# Swaps in a nanobody against a YlbF family regulator

The target is a YlbF family regulator from an Oscillospiraceae bacterium, or possibly one domain of it. Its binding site lies across helices that mix hydrophobic and polar side chains. No binding has been measured, so every structure and outcome here comes from a computer prediction.

Target sequence: MEIMELARELGNMLKKTDVMKRAQAAEAAFQADSALQADISEYNAQQQAISSTEDEAFRTAIKERIDSLYDKIIGYPAYVEYLRANEEVSRLMNDVNEEINFAITGEHSSCGGNCSSCGGCH

Starting nanobody: QVQLVESGGGVVQPGRSLRLSCAASGSTSSIKEEGWYRQAPGKQRELVASIDALPALMNYADSVKGRFTISRDNSKNTMYLQMNSLKPEDTAVYYCYAKTGYTYRNLGGGDYDYWGQGTQVTVSS

Backbone model:
């Protein structure tokens, strides 16, 4: 059995997991949430618009709108589920990589290959 | 793997504009965040602007808000930084970057940071 054939079979199995199905559904729901997508679109437009106004009152109003939109965006259930689902994909893939590393070295990673002193857990 | 190639740097007078480009190739579907850092002589590298791939939010350093605009042309896999009203303080080497991660669309990307080689921007009178 060739290494590349095994890799393809692993990919087919991963595709069928509940983790991957959840992530697919979460992305579809995220893209289909028209209110969320409209708020993201306005957020990006307001970030660009603040550069084109010299009126300090307008700049202050734009900043307040940007902050309000950010808070609204991160509170959408579709956004939260999207983030959570992708975190599970990352956890699954890190677990897969750890099993491969264990098979090669005979040891579990004592300090993962993700974040340590880089300013956050990656 | 992701490869990033910057272009568009140069020497300009204060008040002028410059547009940087960052062409991405390779496993670009694994990119979850991309943007620009800059490093002036004797200073630490600082974030200038970024775009999250999903949820597609743009962020800017306070020092460039209103003057710089980040954008992306998905058909060319190219990110741009439009720099207007340039000041001498904007003089730096500008690096485009991309952060990858696992997504249901691409499990081969891994958690990696990729950097271009940098392009010099000099604003002087």
């Amino acid at each position: 059995m060739e290494i590349m054939e095994l890799a393809r079979e692993l990919g087919n199995m991963l595709k069928k997991t509940d983790v991957m199905k959840r992530a697919q559904a979460a992305e579809a729901a995220f893209q289909a949430d028209s209110a969320l997508q409209a708020d993201i679109s306005e957020y990006n437009a307001q970030q660009q618009a603040i550069s084109s106004t010299e009126d300090e009152a307008f700049r202050t109003a734009i900043k307040e709108r940007i902050d309000s939109l950010y808070d609204k965006i991160i509170g959408y259930p579709a956004y939260v589920e999207y983030l959570r689902a992708n975190e599970e994909v990352s956890r699954l893939m890190n677990d897969v990589n750890e099993e491969i590393n264990f098979a090669i070295t005979g040891e579990h990673s004592s300090c993962g290959g993700n974040c340590s002193s880089c300013g956050g857990c990656h | 793997q992701v490869q990033l190639v910057e272009s568009g740097g140069g020497v300009v007078q204060p008040g002028r504009s410059l547009r940087l480009s960052c062409a991405a190739s390779g496993s670009t579907s694994s990119i979850k965040e991309e943007g620009w850092y800059r490093q002036a002589p004797g200073k630490q590298r600082e974030l200038v602007a970024s775009i999250d791939a999903l949820p597609a939010l743009m962020n800017y350093a306070d020092s460039v808000k209103g003057r710089f605009t980040i954008s992306r042309d998905n058909s060319k896999n190219t990110m741009y930084l439009q720099m207007n009203s340039l000041k001498p303080e904007d003089t730096a080497v500008y690096y485009c970057y991309a952060k990858t991660g696992y997504t249901y669309r691409n499990l081969g990307g891994g958690d990696y940071d990729y950097w271009g080689q940098g392009t010099q921007v000099t604003v002087s009178s």

Numbering runs sequentially along each chain, without an antibody scheme. The nanobody mainly uses two loops: CDR2, around positions 52 to 58, and CDR3, around 99 to 112. Every swap is in the binder.

## L54F + P55E + Y102H

What comes of swapping L54, which lies against the target's E27 and Y82, P55, against its F30, I40 and Y79, and Y102, which touches its S90 and M93 and hydrogen-bonds to N97?

The design ranks worse and has no reliable pose. Burying glutamate in proline's hydrophobic patch may be costly, though the three swaps cannot be separated.

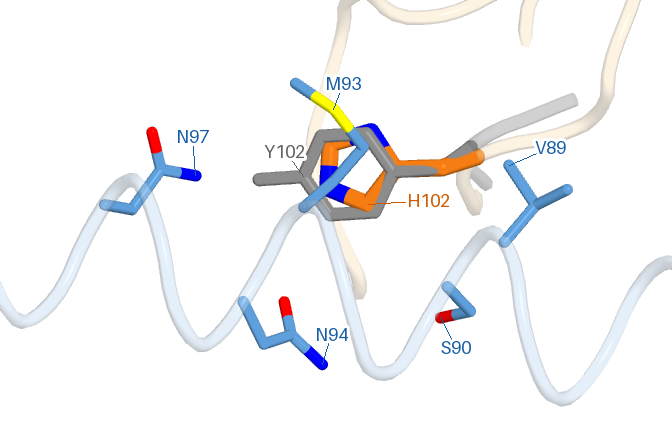
Y102H near target S90, M93 and N97, with the old side chain gray, the new one orange and target residues blue. Only one of the repeated predictions is pictured each time, with dashes for its possible hydrogen bonds; some don't hold up in repeat predictions, and the text doesn't count them.

## L54F + A56I + R105F + L107F

How do four hydrophobic swaps fare, given that L54 touches target E27 and Y82, A56 has a backbone hydrogen bond to N44, R105 forms a salt bridge with E27, and L107 meets L14, M20 and M93?

They rank worse than the start, and the binder's placement is uncertain. Phenylalanine cannot keep the salt bridge, and the added bulk may crowd the site.

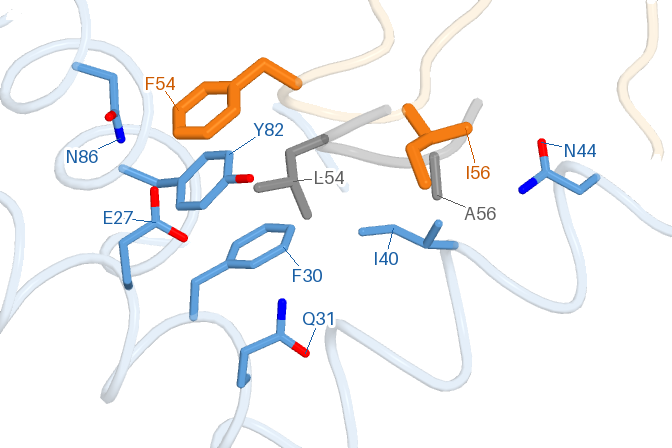
L54F and A56I with target E27, F30, N44 and Y82.

## P55Y + Y104F + L107D

What if P55, against target F30, I40 and Y79, becomes tyrosine, while Y104, along A23, Q24 and E27, loses its hydroxyl and L107, at L14, M20 and M93, becomes acidic?

The result is a worse rank, with no dependable contacts. Aspartate probably suits leucine's greasy surroundings poorly.

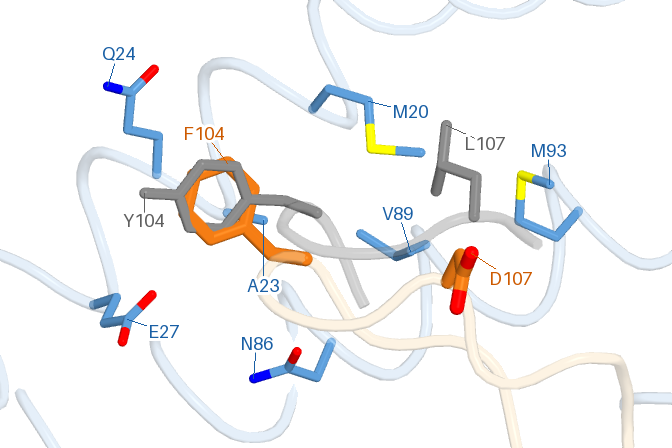
Y104F and L107D near target M20, Q24, E27 and M93.

## L54M + L57V + Y104L + L107F

What happens on reshaping the side chains that meet target E27 and Y82 (L54), I40 and Y43 (L57), A23, Q24 and E27 (Y104), and L14, M20 and M93 (L107)?

This step ranks worse and leaves the pose unresolved. All four replacements are hydrophobic, which suggests that shape matters as well as greasiness.

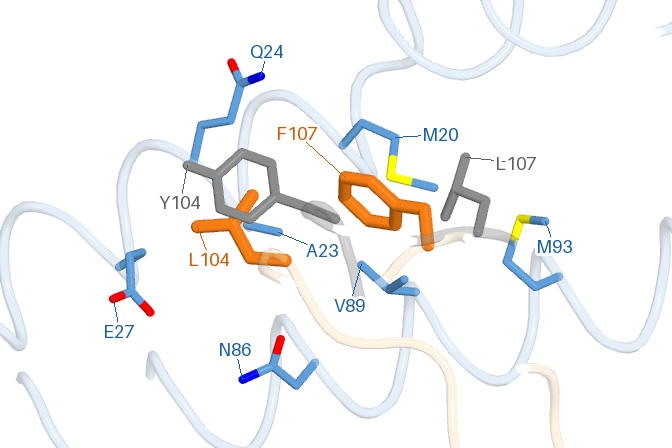
Y104L and L107F beside target M20, A23, Q24 and M93.

## A56S + R105Y + L107F

How does the design respond when A56, backbone-bonded to target N44, gains a hydroxyl, and rings replace R105, paired with E27, and L107, against L14, M20 and M93?

It ranks worse, without a trustworthy pose. As in the earlier step containing L107F, the charge at 105 goes too, so either change could be responsible.

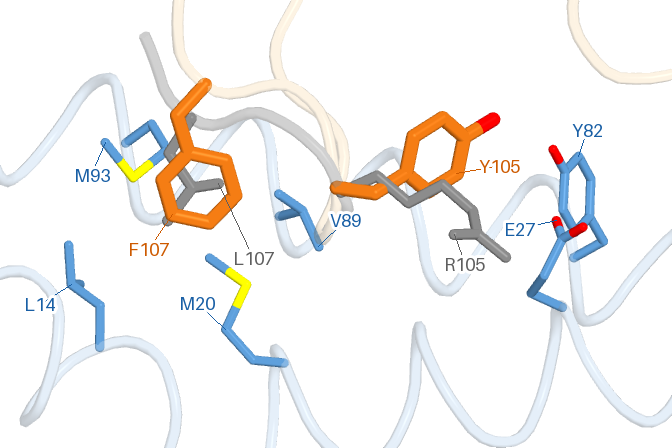
L107F and R105Y with target L14, M20, E27 and M93.

## Y102G + Y104V

What follows from shrinking two binder tyrosines, Y102 at target S90, M93 and N97, and Y104 at A23, Q24 and E27?

The smaller pair ranks worse. No pose is convincing, but glycine and valine presumably cover less helix surface than the rings do.

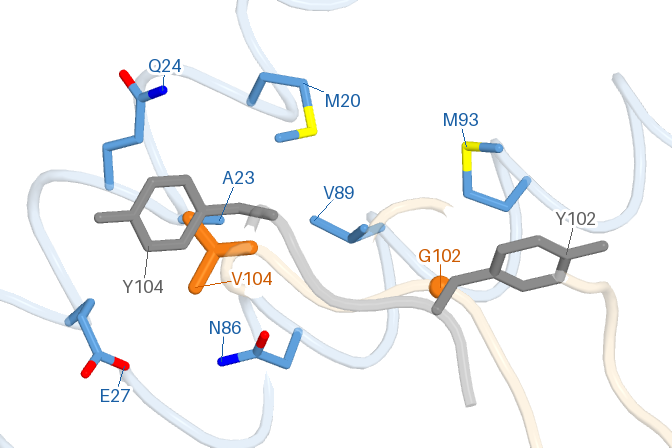
Y104V and Y102G near target A23, Q24, E27 and M93.

## P55V + K99S + Y102S + L107A

What if valine replaces P55, at target F30, I40 and Y79, while short side chains replace K99, without a steady partner, Y102, at S90, M93 and N97, and L107, at L14, M20 and M93?

The rank is worse and the placement unclear. Trimming both residues that touch target M93 may remove useful packing.

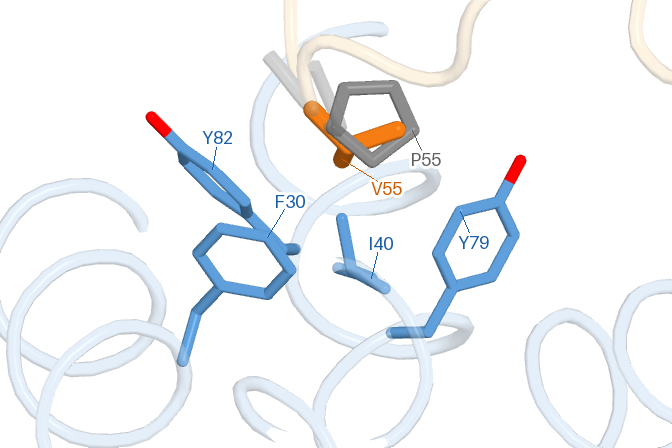
P55V among target F30, I40, Y79 and Y82.

## L54Y + Y102L + R105H

Where does the design land after changing L54, on target E27 and Y82, Y102, on S90, M93 and N97, and R105, salt-bridged to E27?

It ranks worse than the start, with no settled pose. Histidine is shorter than arginine and mostly neutral, so a lost salt bridge is one plausible cause.

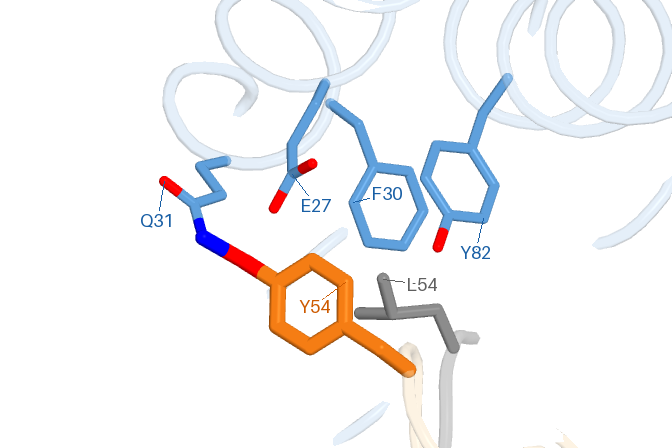
L54Y beside target E27, F30, Q31 and Y82.

## P55L + M58I + Y104N

What is the effect of replacing P55, against target F30, I40 and Y79, M58, backbone-bonded to N44 and Q47, and Y104, along A23, Q24 and E27?

This combination ranks far worse and cannot be placed reliably. Losing proline's rigidity and adding a branch near the backbone could distort CDR2, while CDR3 loses a ring.

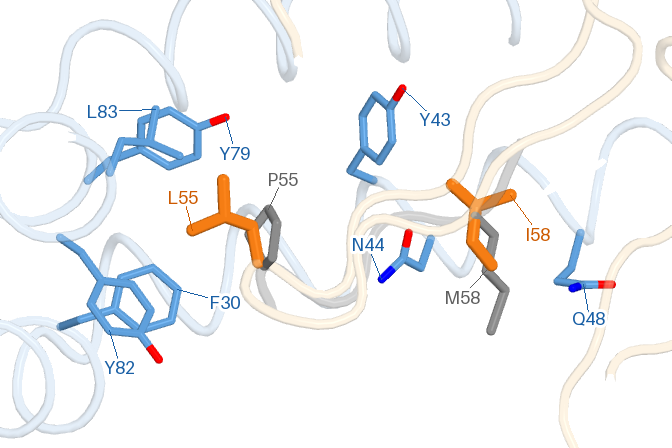
P55L and M58I with target F30, Y43, N44 and Y79.

## D52T + Y104W

What happens when D52, with no steady target contact, becomes threonine and Y104, along target A23, Q24 and E27, becomes tryptophan?

The pair ranks better and becomes the best design so far. W104 still rests on target A23 and Q24 and now hydrogen-bonds to E27, while T52 has no steady contact. Tryptophan's broad ring and NH donor seem suited to this stretch of helix, though T52 could help indirectly. CDR2 also sits differently, with L57 against target Y43, Y70 and I73.

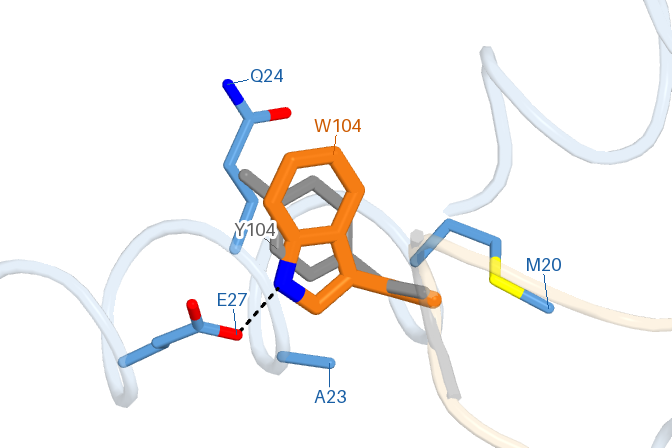
Y104W beside target M20, A23, Q24 and E27.

## L57E + M58V

With D52T + Y104W carried forward, what comes of swapping L57, among target Y43, Y70 and I73, and M58, which touches Q47 and has a backbone bond to Y43?

The design ranks far worse than the best so far and has no credible pose. A charge in that hydrophobic cluster is a likely cause, although valine may contribute.

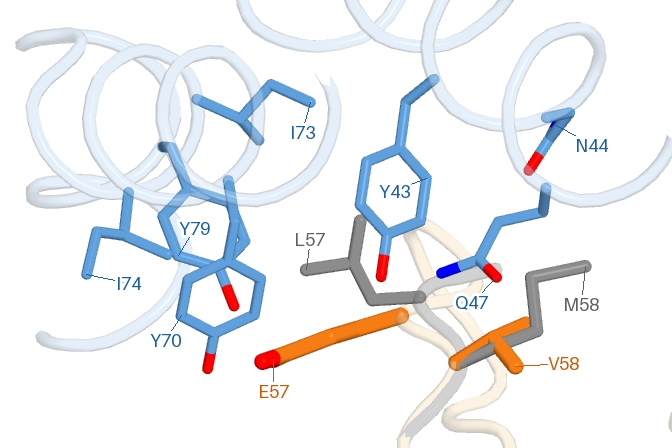
L57E and M58V laid onto the earlier design's pose, near target Y43, Q47, Y70 and I73.

## A56Y + W104L

What if A56, which only grazes target Y43 and N44, gains a ring while W104, on A23 and Q24 and bonded to E27, becomes leucine?

A far worse rank follows, with the pose in doubt. Leucine cannot donate tryptophan's hydrogen bond, and tyrosine may be too large for position 56.

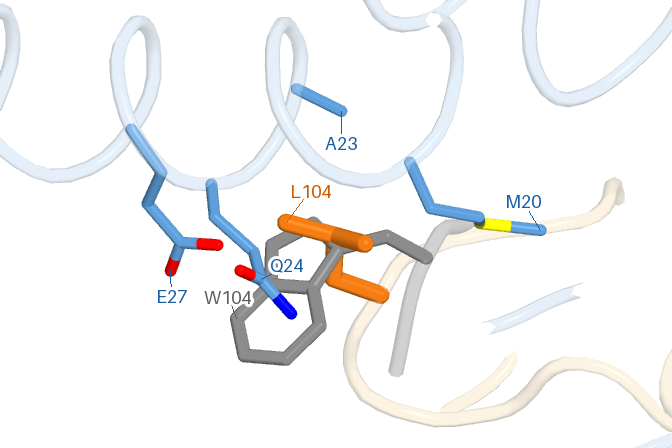
W104L near target M20, A23, Q24 and E27.

## L54Y + A56E + G108S

How does the design fare on changing L54, now against target E27, F30 and Y82, A56, skimming Y43 and N44, and G108, which lacks a steady contact?

It ranks better, and all three swaps are kept. Y54 leans on target F30, E56 only brushes Y43 and N44, and S108 has no steady partner. Ring against ring may be favorable, but the contacts do not clearly explain the gain. L54Y also appears in an earlier step that ranks worse, so its company seems to matter.

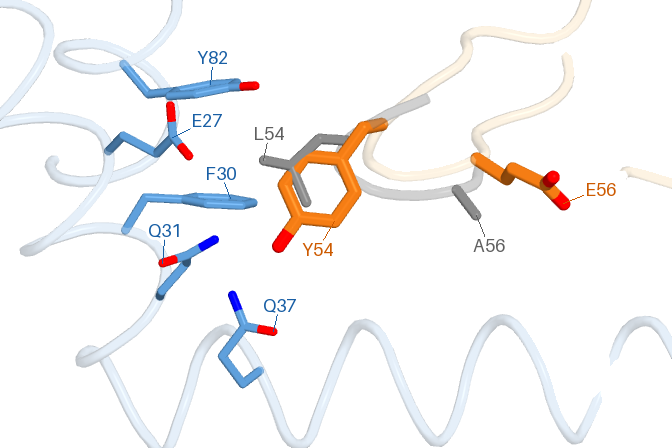
L54Y and A56E with target E27, F30, Q37 and Y82.

## L57G + Y102R

What results when L57 loses the side chain that meets target Y43, Y70 and I73, and arginine replaces Y102 at S90, M93 and N97?

This step ranks far worse, leaving no reliable pose. Glycine probably leaves the hydrophobic cluster uncovered and loosens the loop, though arginine's share is unknown.

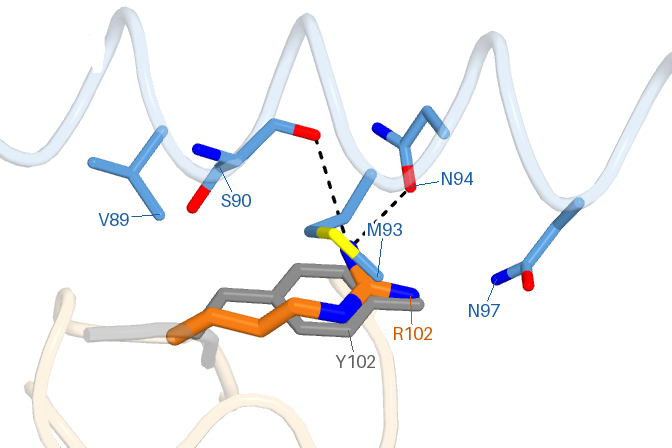
Y102R near target S90, M93, N94 and N97.

## T28I + E33A + E34M + Y102D

What if three CDR1 residues without steady contacts become nonpolar, while aspartate replaces Y102, which touches target S90 and M93 and hydrogen-bonds to N97?

The design ranks better and takes over as the best so far. D102 fits against target V89, S90 and M93, with backbone and side-chain hydrogen bonds to S90. Elsewhere, binder N59 gains contact with target Y70, T103 with N86, and W104 settles against E27. A short hydrogen-bond acceptor may let CDR3 sit closer. The CDR1 residues still make no steady contact, but removing two negative charges there could also matter.

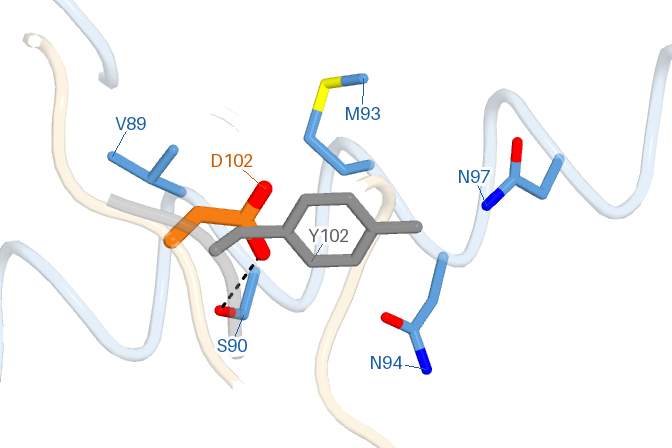
Y102D beside target V89, S90, M93 and N97.

## Y54R + D102Y + W104Y

What happens when arginine replaces Y54, on target F30, and tyrosines return in place of D102, bonded to S90, and W104, on A23, Q24 and E27?

The variant ranks worse. R54 makes a salt bridge with target E27 and a backbone bond to Y82, Y102 regains its bond to N97, and Y104 bonds to Q24 and, through backbone, N86. However, binder N59, G109 and D111 lose their respective contacts with target Y70, N97 and S90. The new polar bonds apparently do not repay the lost fit.

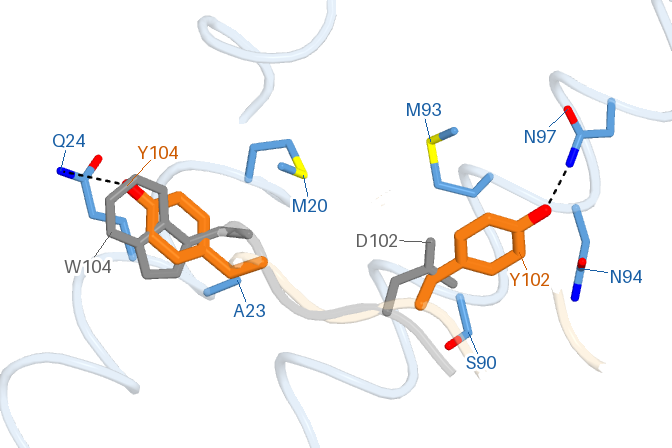
W104Y and D102Y with target A23, Q24, S90 and N97.

## Y54R + W104Y

What if D102 stays, and only Y54, on target F30, and W104, on A23, Q24 and E27, are swapped?

The pair ranks far worse than the best design so far, with no firm pose. Since the same swaps cost less alongside Y102, the value of aspartate there seems to depend on Y54, W104 or both.

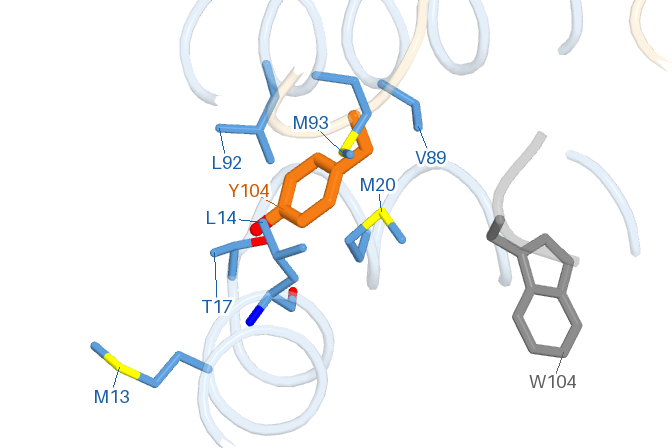
W104Y laid onto the earlier design's pose, with target L14, M20, V89 and M93.

## The final design and what the target wants

The overall best carries T28I + E33A + E34M + D52T + L54Y + A56E + Y102D + Y104W + G108S. It ranks far better than the start, and its predicted interface is moderately confident.

Final sequence: QVQLVESGGGVVQPGRSLRLSCAASGSISSIKAMGWYRQAPGKQRELVASITAYPELMNYADSVKGRFTISRDNSKNTMYLQMNSLKPEDTAVYYCYAKTGDTWRNLSGGDYDYWGQGTQVTVSS

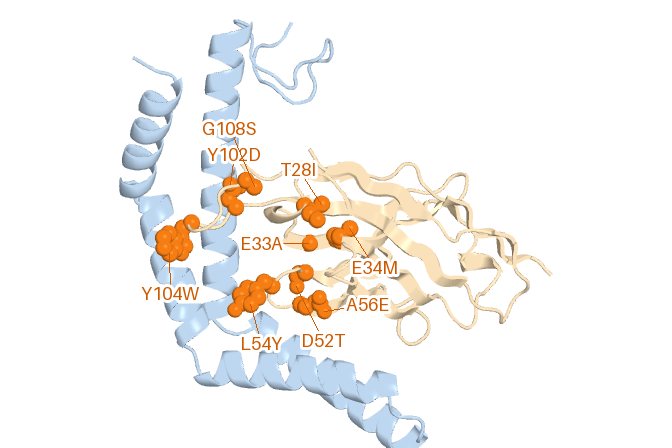
The final complex, with the target pale blue, the binder pale orange and side chains that differ from the start as orange spheres.

In CDR2, the predictions favor close hydrophobic packing: Y54 on target F30, compact P55 among F30, I40 and Y79, and L57 among Y43, Y70, I73 and Y79. Binder M58 adds a backbone bond to target Y43.

In CDR3, they favor a broad ring with a donor at 104 and a positive charge at 105, both engaging target E27, and leucine at 107 against target M20 and M93. Alongside Y54 and W104, they favor a short acceptor at 102 for target S90. Binder G109, D111 and Y112 add hydrogen bonds to target N94 and N97.

The predictions disfavor designs that put acids into the hydrophobic patches, replace P55 or L107, shrink L57, remove the ring at 104 or lose the charge at 105. Because every step combines swaps, these preferences for single positions remain inferences.